A patch rich in lysine, arginine and histidine poses a chemical problem: a binder must strip water from these polar groups and offer them something in return. The target here, a DUF2218 domain-containing protein from Alphaproteobacteria, presents such a patch, mostly on helices.

Target sequence: MLKQTVTACGAKLACQVDWMGPKTGQMELDMPVSTSTVATAHASKYLQQLCKHWSHKFAVEFTAEHGRVPFSDTAEVTFAADANALHVTLSVAEPSQLERYETVVADHLKRFAFREELHITWNT

Starting antibody Fv: VH: QVQLVQSGAEVKKPGASVKVSCKAFGYTFTSYFIHWVRQAPGQGLEWVGWIDPEDGETNYAQKFQGRVTMTRDTSISTAYMELSRLRSDDTAVYYCARLTRKPSGLGIWGQGTMVTVSS VL: DIQMTQSPSSVSASVGDRVTIACRASESISYDLNWYQQRPGKAPQLLIYAADILQSGVPSRFSGSGSGTDFTLTINSLQPEDFATYYCQQDRVAPFTFGGGTKLEIK

Co-folded model of the target and the binder:
Amino acid sequence: MLKQTVTACGAKLACQVDWMGPKTGQMELDMPVSTSTVATAHASKYLQQLCKHWSHKFAVEFTAEHGRVPFSDTAEVTFAADANALHVTLSVAEPSQLERYETVVADHLKRFAFREELHITWNT
Amino acid sequence: QVQLVQSGAEVKKPGASVKVSCKAFGYTFTSYFIHWVRQAPGQGLEWVGWIDPEDGETNYAQKFQGRVTMTRDTSISTAYMELSRLRSDDTAVYYCARLTRKPSGLGIWGQGTMVTVSS
Amino acid sequence: DIQMTQSPSSVSASVGDRVTIACRASESISYDLNWYQQRPGKAPQLLIYAADILQSGVPSRFSGSGSGTDFTLTINSLQPEDFATYYCQQDRVAPFTFGGGTKLEIK
């Protein structure tokens, strides 16, 4: 497992990669990023509902306009809400896990958005 | 040492209310949700709800909505669960629990509080 | 609400046996599945979270597997202290429901 400090574009402290010594524990990984811009007039509502929901389990930080959910040391999602869209940035160190987390995020968004049909398309 | 210590056993009549306390030790009380889980004699575990001690927000299983109230007092690191209009099928051990860490499952449990509802 | 169905409801086994307990969710819960052990008269103890991650201090003879709707707890080389009741729980969507339990008894 890679321990990393990640500095992300949507979260002030994300997207750092920490690096262990050469031979046995050292890996250099590009942090795969998948993004989605989800058109909705209720972006802040969904952001806050999702972030509050995940606060039961993860060390979440959020406001009405920005959110960060660290799923693990190597996976996190950030949210930015404006009047027209929810901007989602998913950062996952292991490429084989990216689709799993995309599905987790999309399914939870759709559950809270039960009054409208959200169209969620990921750009990797 | 992280632990949750609950109030003692209660015997109540149908129609009464009970309030169980759960005092937290050894950690920052507001950093973890407190979950309540009950277990009727010889039966399985049933999730009742959670409270976020930071802001007092709660989430209750629908079956308990309208009868359960979860509160906390951050000055004494204590969570409470009150169940009203008791009936005999509310007889159970009531547990409080929190996650071991974020993320995990419920790894820290109180010792349980037996609530007996009988005429 | 997400229903969690455990099978079998009870199982008899001998020390040294391999035991498998199943848990099925009524809809996909991804990997958001926890396993607990409960000995008589005691609070539950967390064994596994996130479907397959062993809680600290849990013996390696316990393992979890599965994702989506079908999950398995396996105990390799059963020990005397493993005779207890086992519960699964989903923590994907509140209410965070438990399975009905599987009682593991000595044969």

All structures and outcomes here are computed from models of the interface rather than measured. Numbering is sequential along each chain. Antibody residues are labelled heavy-chain or light-chain, and unlabelled residues are the target's. Each trial alters the template, meaning the best design so far.

Trial 1 is light-chain R92->F, in CDR-L3. The arginine forms a salt bridge with D107, rests against H108, and hydrogen-bonds through its backbone to H53 and H108. The predicted direction of binding is upward, and the variant becomes the template. Phenylalanine keeps the backbone bond to H53 and lies against D107, H108 and R111, while light-chain D32 gains a hydrogen bond to H108. A neutral ring probably suits this spot better than a positive charge beside R111.

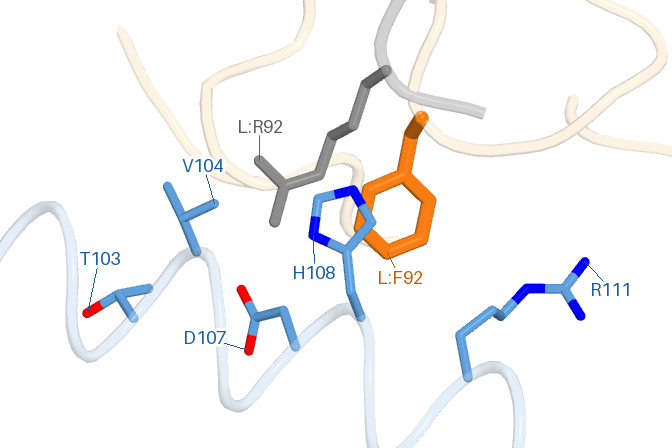
Light-chain R92->F near D107, H108 and R111, with the old side chain gray, the new one orange and target residues blue. The close-ups each come from a single predicted structure, whose polar contacts are dashed; some don't hold up in repeat predictions, and the text doesn't count them.

Trial 2 is light-chain A50->W, in CDR-L2, where the backbone hydrogen-bonds to R100. Built from the template, this variant is predicted to be neither stronger nor weaker, and is set aside. Tryptophan keeps that bond and leans on R100, Y101 and V104, but light-chain D91 loses its packing against K57. The gains and losses may cancel.

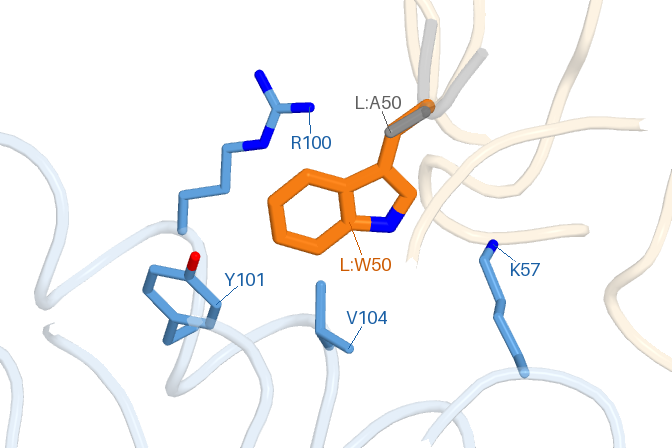
Light-chain A50->W near R100, Y101 and V104.

Trial 3 is heavy-chain L99->F + P103->G, both in CDR-H3. The leucine touches K57 and the proline F58. Predicted affinity rises, and both changes enter the template. Phenylalanine still meets K57, and glycine forms a backbone-to-backbone hydrogen bond with it, although light-chain D32 loses its salt bridge to that lysine. Glycine's flexibility may let the loop settle closer, but the two changes are not separated here.

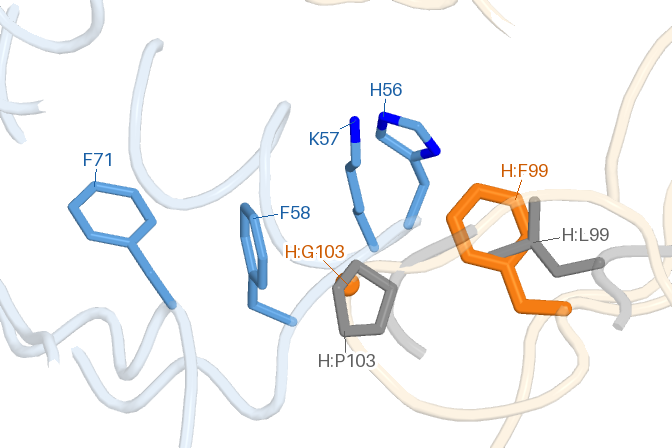
Heavy-chain L99->F + P103->G near H56, K57 and F58.

Trial 4 is heavy-chain G103->P + light-chain S28->T + light-chain F96->Y. The glycine bonds to the K57 backbone, the serine has no steady partner, and the phenylalanine touches H53 and H56. With these changes, modelled binding weakens sharply, so the template stays. Tyrosine bonds to H56 but leaves H53, and threonine grazes D107. Proline, rigid and lacking an amide hydrogen, returns to F58 without the backbone bond, one plausible source of the loss.

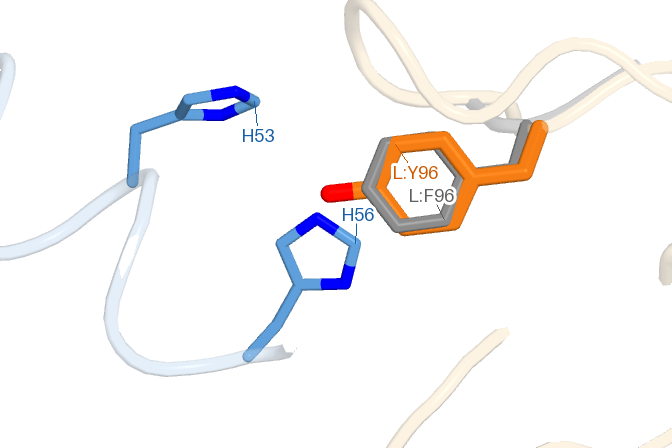
Light-chain F96->Y near H53 and H56.

Trial 5 is heavy-chain G103->R alone, again replacing the glycine bonded to K57. Think of it as a large predicted downgrade, which is not kept. Arginine only brushes K57, F58 and F71, the backbone bond disappears, and heavy-chain K102 leaves F58. The loop seems to accommodate a bulky side chain poorly here.

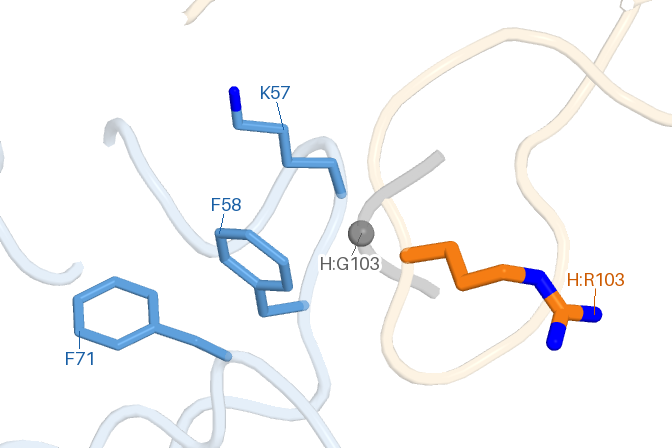
Heavy-chain G103->R near K57, F58 and F71.

Trial 6 is heavy-chain F33->Y + heavy-chain E57->D + light-chain S30->F. These residues respectively cover S55 and H56, pair with K52, and hydrogen-bond to D107. The combination appears strongly detrimental to predicted binding and is dropped. Aspartate preserves the K52 salt bridge, but tyrosine loses S55, and the new phenylalanine meets D107 and H108 without serine's hydrogen bond. Either aromatic change could be responsible.

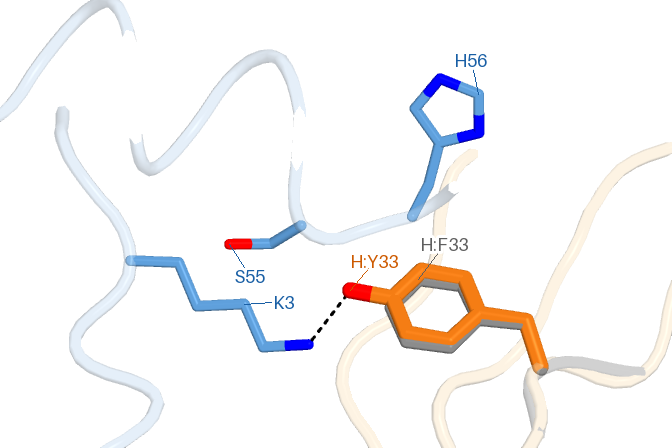
Heavy-chain F33->Y near S55 and H56, with the old binder laid onto the new pose.

Trial 7 is heavy-chain F99->L + light-chain A50->D + light-chain V93->D. The phenylalanine touches K57, the alanine backbone bonds to R100, and the valine skims H53 and R111. Computed binding moves upward, and all three changes enter the template. Leucine maintains contact with K57, light-chain D50 adds a salt bridge to K57, and light-chain D93 adds one to R111. Charge complementarity is the likely reason, though no single change can take the credit.

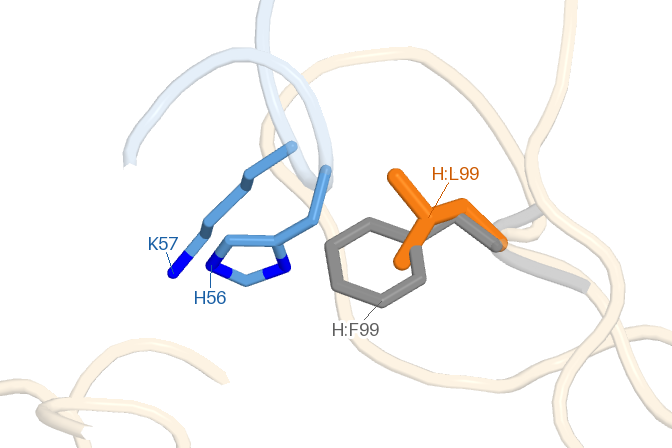
Heavy-chain F99->L near H56 and K57.

Trial 8 is heavy-chain L99->I + light-chain D91->P. The leucine touches K57, while the aspartate pairs with K57 and rests on H56. This variant is predicted to be much the weaker binder and is discarded. Isoleucine still reaches K57, but proline only grazes H53 and H56. Losing a salt bridge while constraining CDR-L3 may explain the drop.

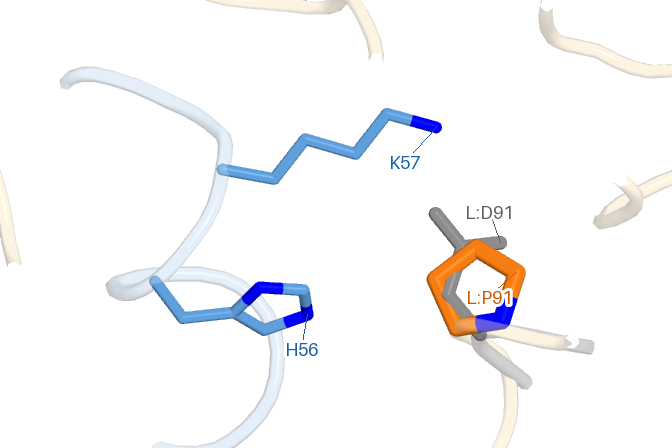
Light-chain D91->P near H56 and K57.

Trial 9 is light-chain F96->K, replacing the CDR-L3 ring against H53 and H56. Predicted affinity stays level, and the template stands. Lysine hydrogen-bonds to H56, and heavy-chain W50 meets that histidine as light-chain D91 leaves it. A polar contact can apparently substitute for the ring.

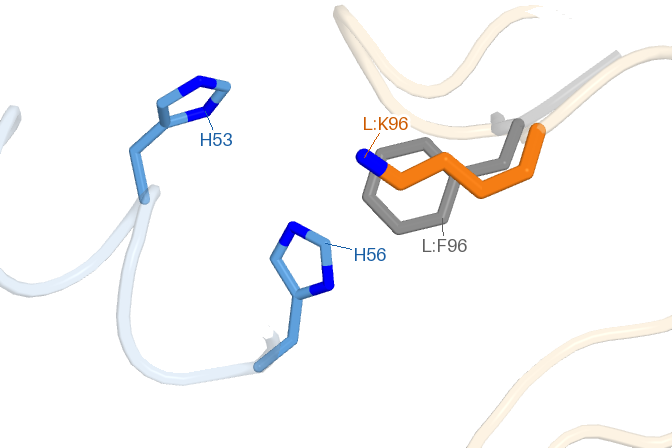
Light-chain F96->K near H53 and H56.

Trial 10 is light-chain F92->H, altering the ring that lies against D107, H108 and R111. With this change, modelled binding weakens, so phenylalanine stays. Histidine adds a hydrogen bond to H108 but loses D107, and several other light-chain contacts lapse. The larger, less polar ring probably fills this surface better.

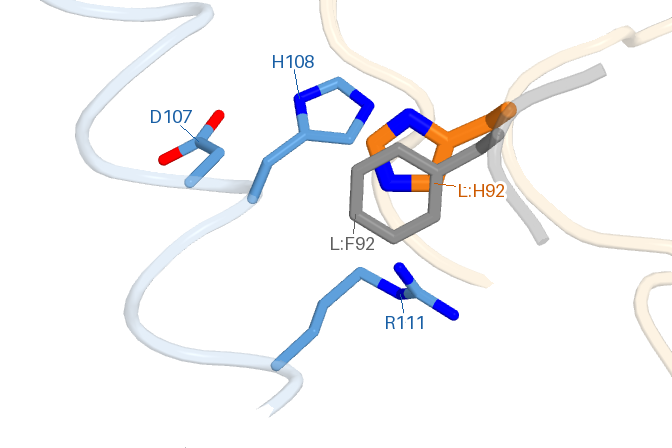
Light-chain F92->H near D107, H108 and R111.

Trial 11 is heavy-chain S104->R + light-chain E27->R. The serine hardly reaches K57, and the glutamate pairs with R111. Think of the pair as neutral for predicted binding, leaving the template unchanged. Neither arginine finds a firm partner. The lost salt bridge may matter little because light-chain D93 also pairs with R111.

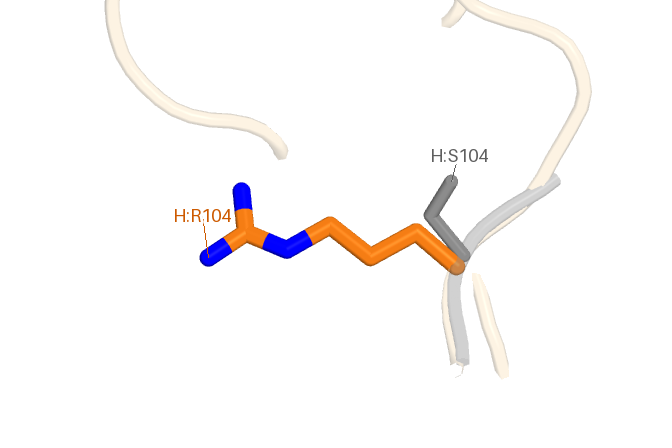
Heavy-chain S104->R, with no target residue close enough to draw.

Trial 12 is heavy-chain F33->D + R101->S + K102->S. The phenylalanine, in CDR-H1, covers S55 and H56, the arginine has no steady contact, and the lysine lies along F58. The set appears highly detrimental to computed binding and is dropped. Aspartate bonds to H56, but neither serine engages the target. The pose shifts, breaking the links from heavy-chain G103 and light-chain D50 to K57, perhaps because lost packing unseats the antibody.

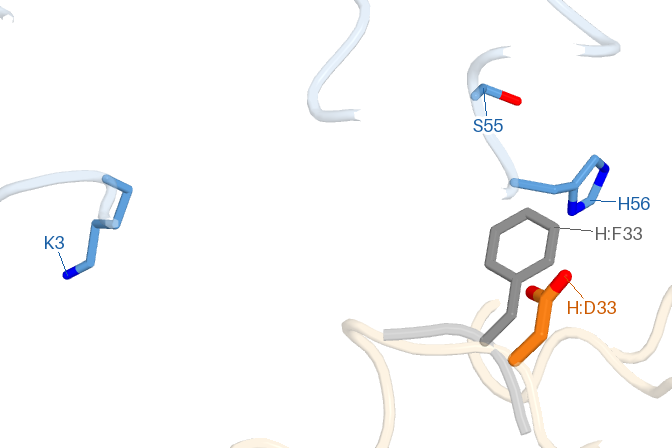
Heavy-chain F33->D near K3, S55 and H56.

Trial 13 is light-chain D32->R, in CDR-L1, where the aspartate hydrogen-bonds to H108. The predicted direction is steeply downward, and the template stays. Arginine places its positive charge near K57, the pose shifts, and light-chain S30 loses D107. Repulsion is the likely cause.

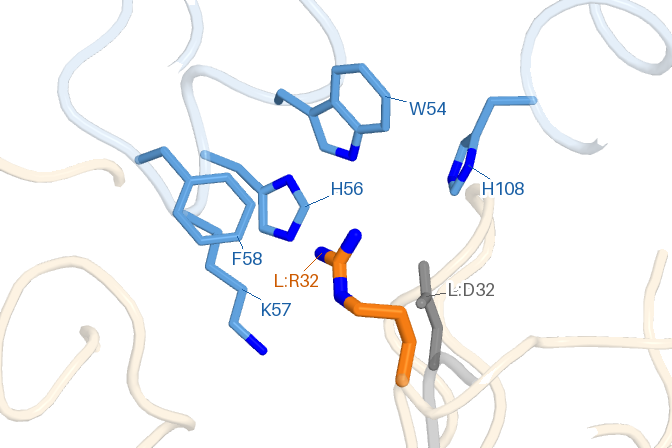
Light-chain D32->R near K57 and H108.

Trial 14 is heavy-chain K102->S + light-chain D50->A + light-chain F96->E. The lysine touches F58, the aspartate links to K57 and R100, and the ring meets H53 and H56. The variant is predicted to be a far weaker binder and is not kept. Serine merely brushes F58 and F71, alanine loses the salt bridge, and glutamate bonds to H56. The pose shifts and heavy-chain G103 loses its backbone bond, suggesting a disturbed fit around K57.

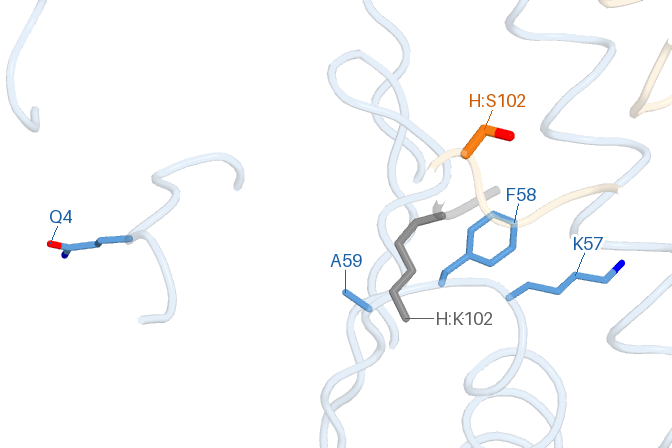
Heavy-chain K102->S near K57, F58 and A59.

Trial 15 is heavy-chain E54->K + light-chain D93->P. The glutamate has no steady contact, while the aspartate pairs with R111. Expected affinity stays level, so the template remains. Lysine finds no partner and proline gives up the salt bridge, but the backbone of light-chain S28 gains a hydrogen bond to R111, which may compensate.

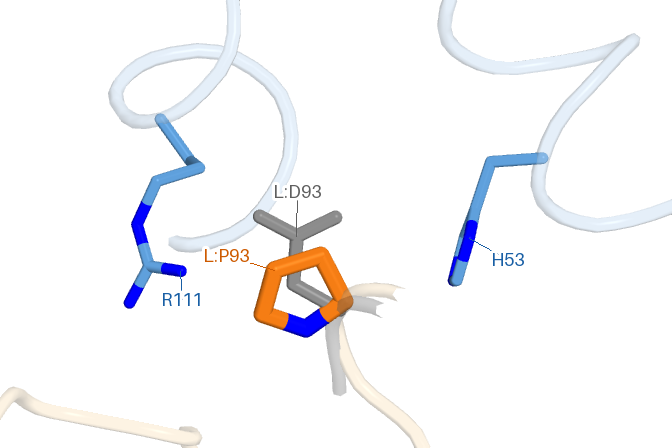
Light-chain D93->P near H53 and R111.

Trial 16 is heavy-chain F33->M + heavy-chain G103->R + light-chain F96->Y. Both rings touch H56, with the first also on S55 and the second on H53, and the glycine bonds to K57. With these changes, predicted binding weakens greatly, and none is kept. Methionine retains only H56, and tyrosine disengages. Arginine keeps the backbone bond this time and meets F58 as heavy-chain K102 leaves it, so that bond alone seems insufficient.

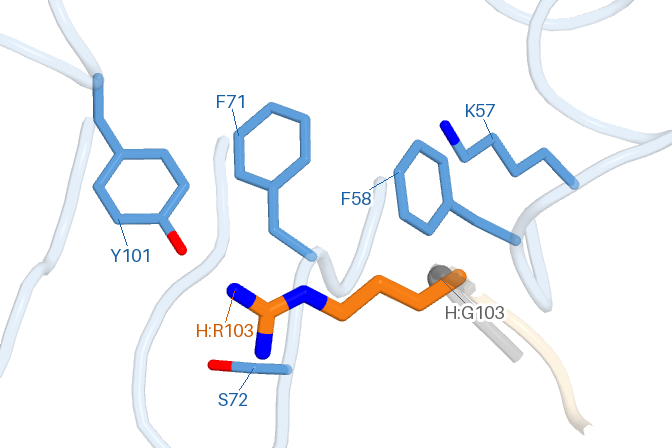
Heavy-chain G103->R near K57, F58 and F71.

The best design overall comes from trial 7 and is predicted to bind far better than the start. It carries heavy-chain P103->G + light-chain A50->D + light-chain R92->F + light-chain V93->D.

Final sequence: VH: QVQLVQSGAEVKKPGASVKVSCKAFGYTFTSYFIHWVRQAPGQGLEWVGWIDPEDGETNYAQKFQGRVTMTRDTSISTAYMELSRLRSDDTAVYYCARLTRKGSGLGIWGQGTMVTVSS VL: DIQMTQSPSSVSASVGDRVTIACRASESISYDLNWYQQRPGKAPQLLIYDADILQSGVPSRFSGSGSGTDFTLTINSLQPEDFATYYCQQDFDAPFTFGGGTKLEIK

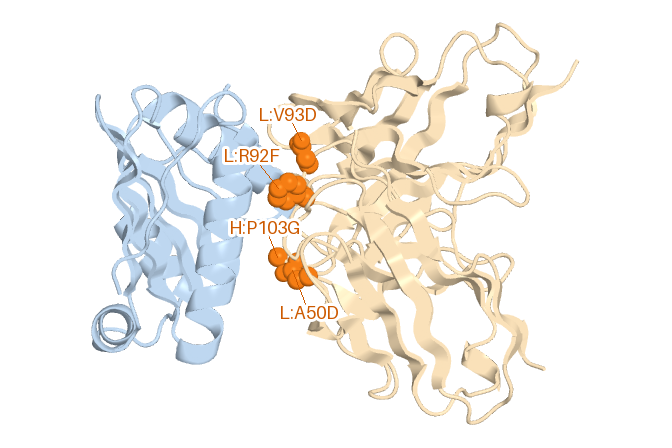
The final complex, with the target pale blue, the binder pale orange and side chains that differ from the start as orange spheres.

The predictions favor a binder that surrounds K57, using aspartates at light-chain 50 and 91, a hydrophobic side chain at heavy-chain 99 and glycine at heavy-chain 103. Near H108, they favor phenylalanine at light-chain 92 and aspartate at light-chain 32. Combined changes suggest also preserving heavy-chain F33, heavy-chain K102 and light-chain S30. Acids at light-chain 27 and 93 suit R111, though each seems dispensable while the other remains, and light-chain 96 accepts phenylalanine or lysine. The models argue against positive charge at light-chain 32, bulk at heavy-chain 103 and, less certainly, proline at heavy-chain 103 or light-chain 91.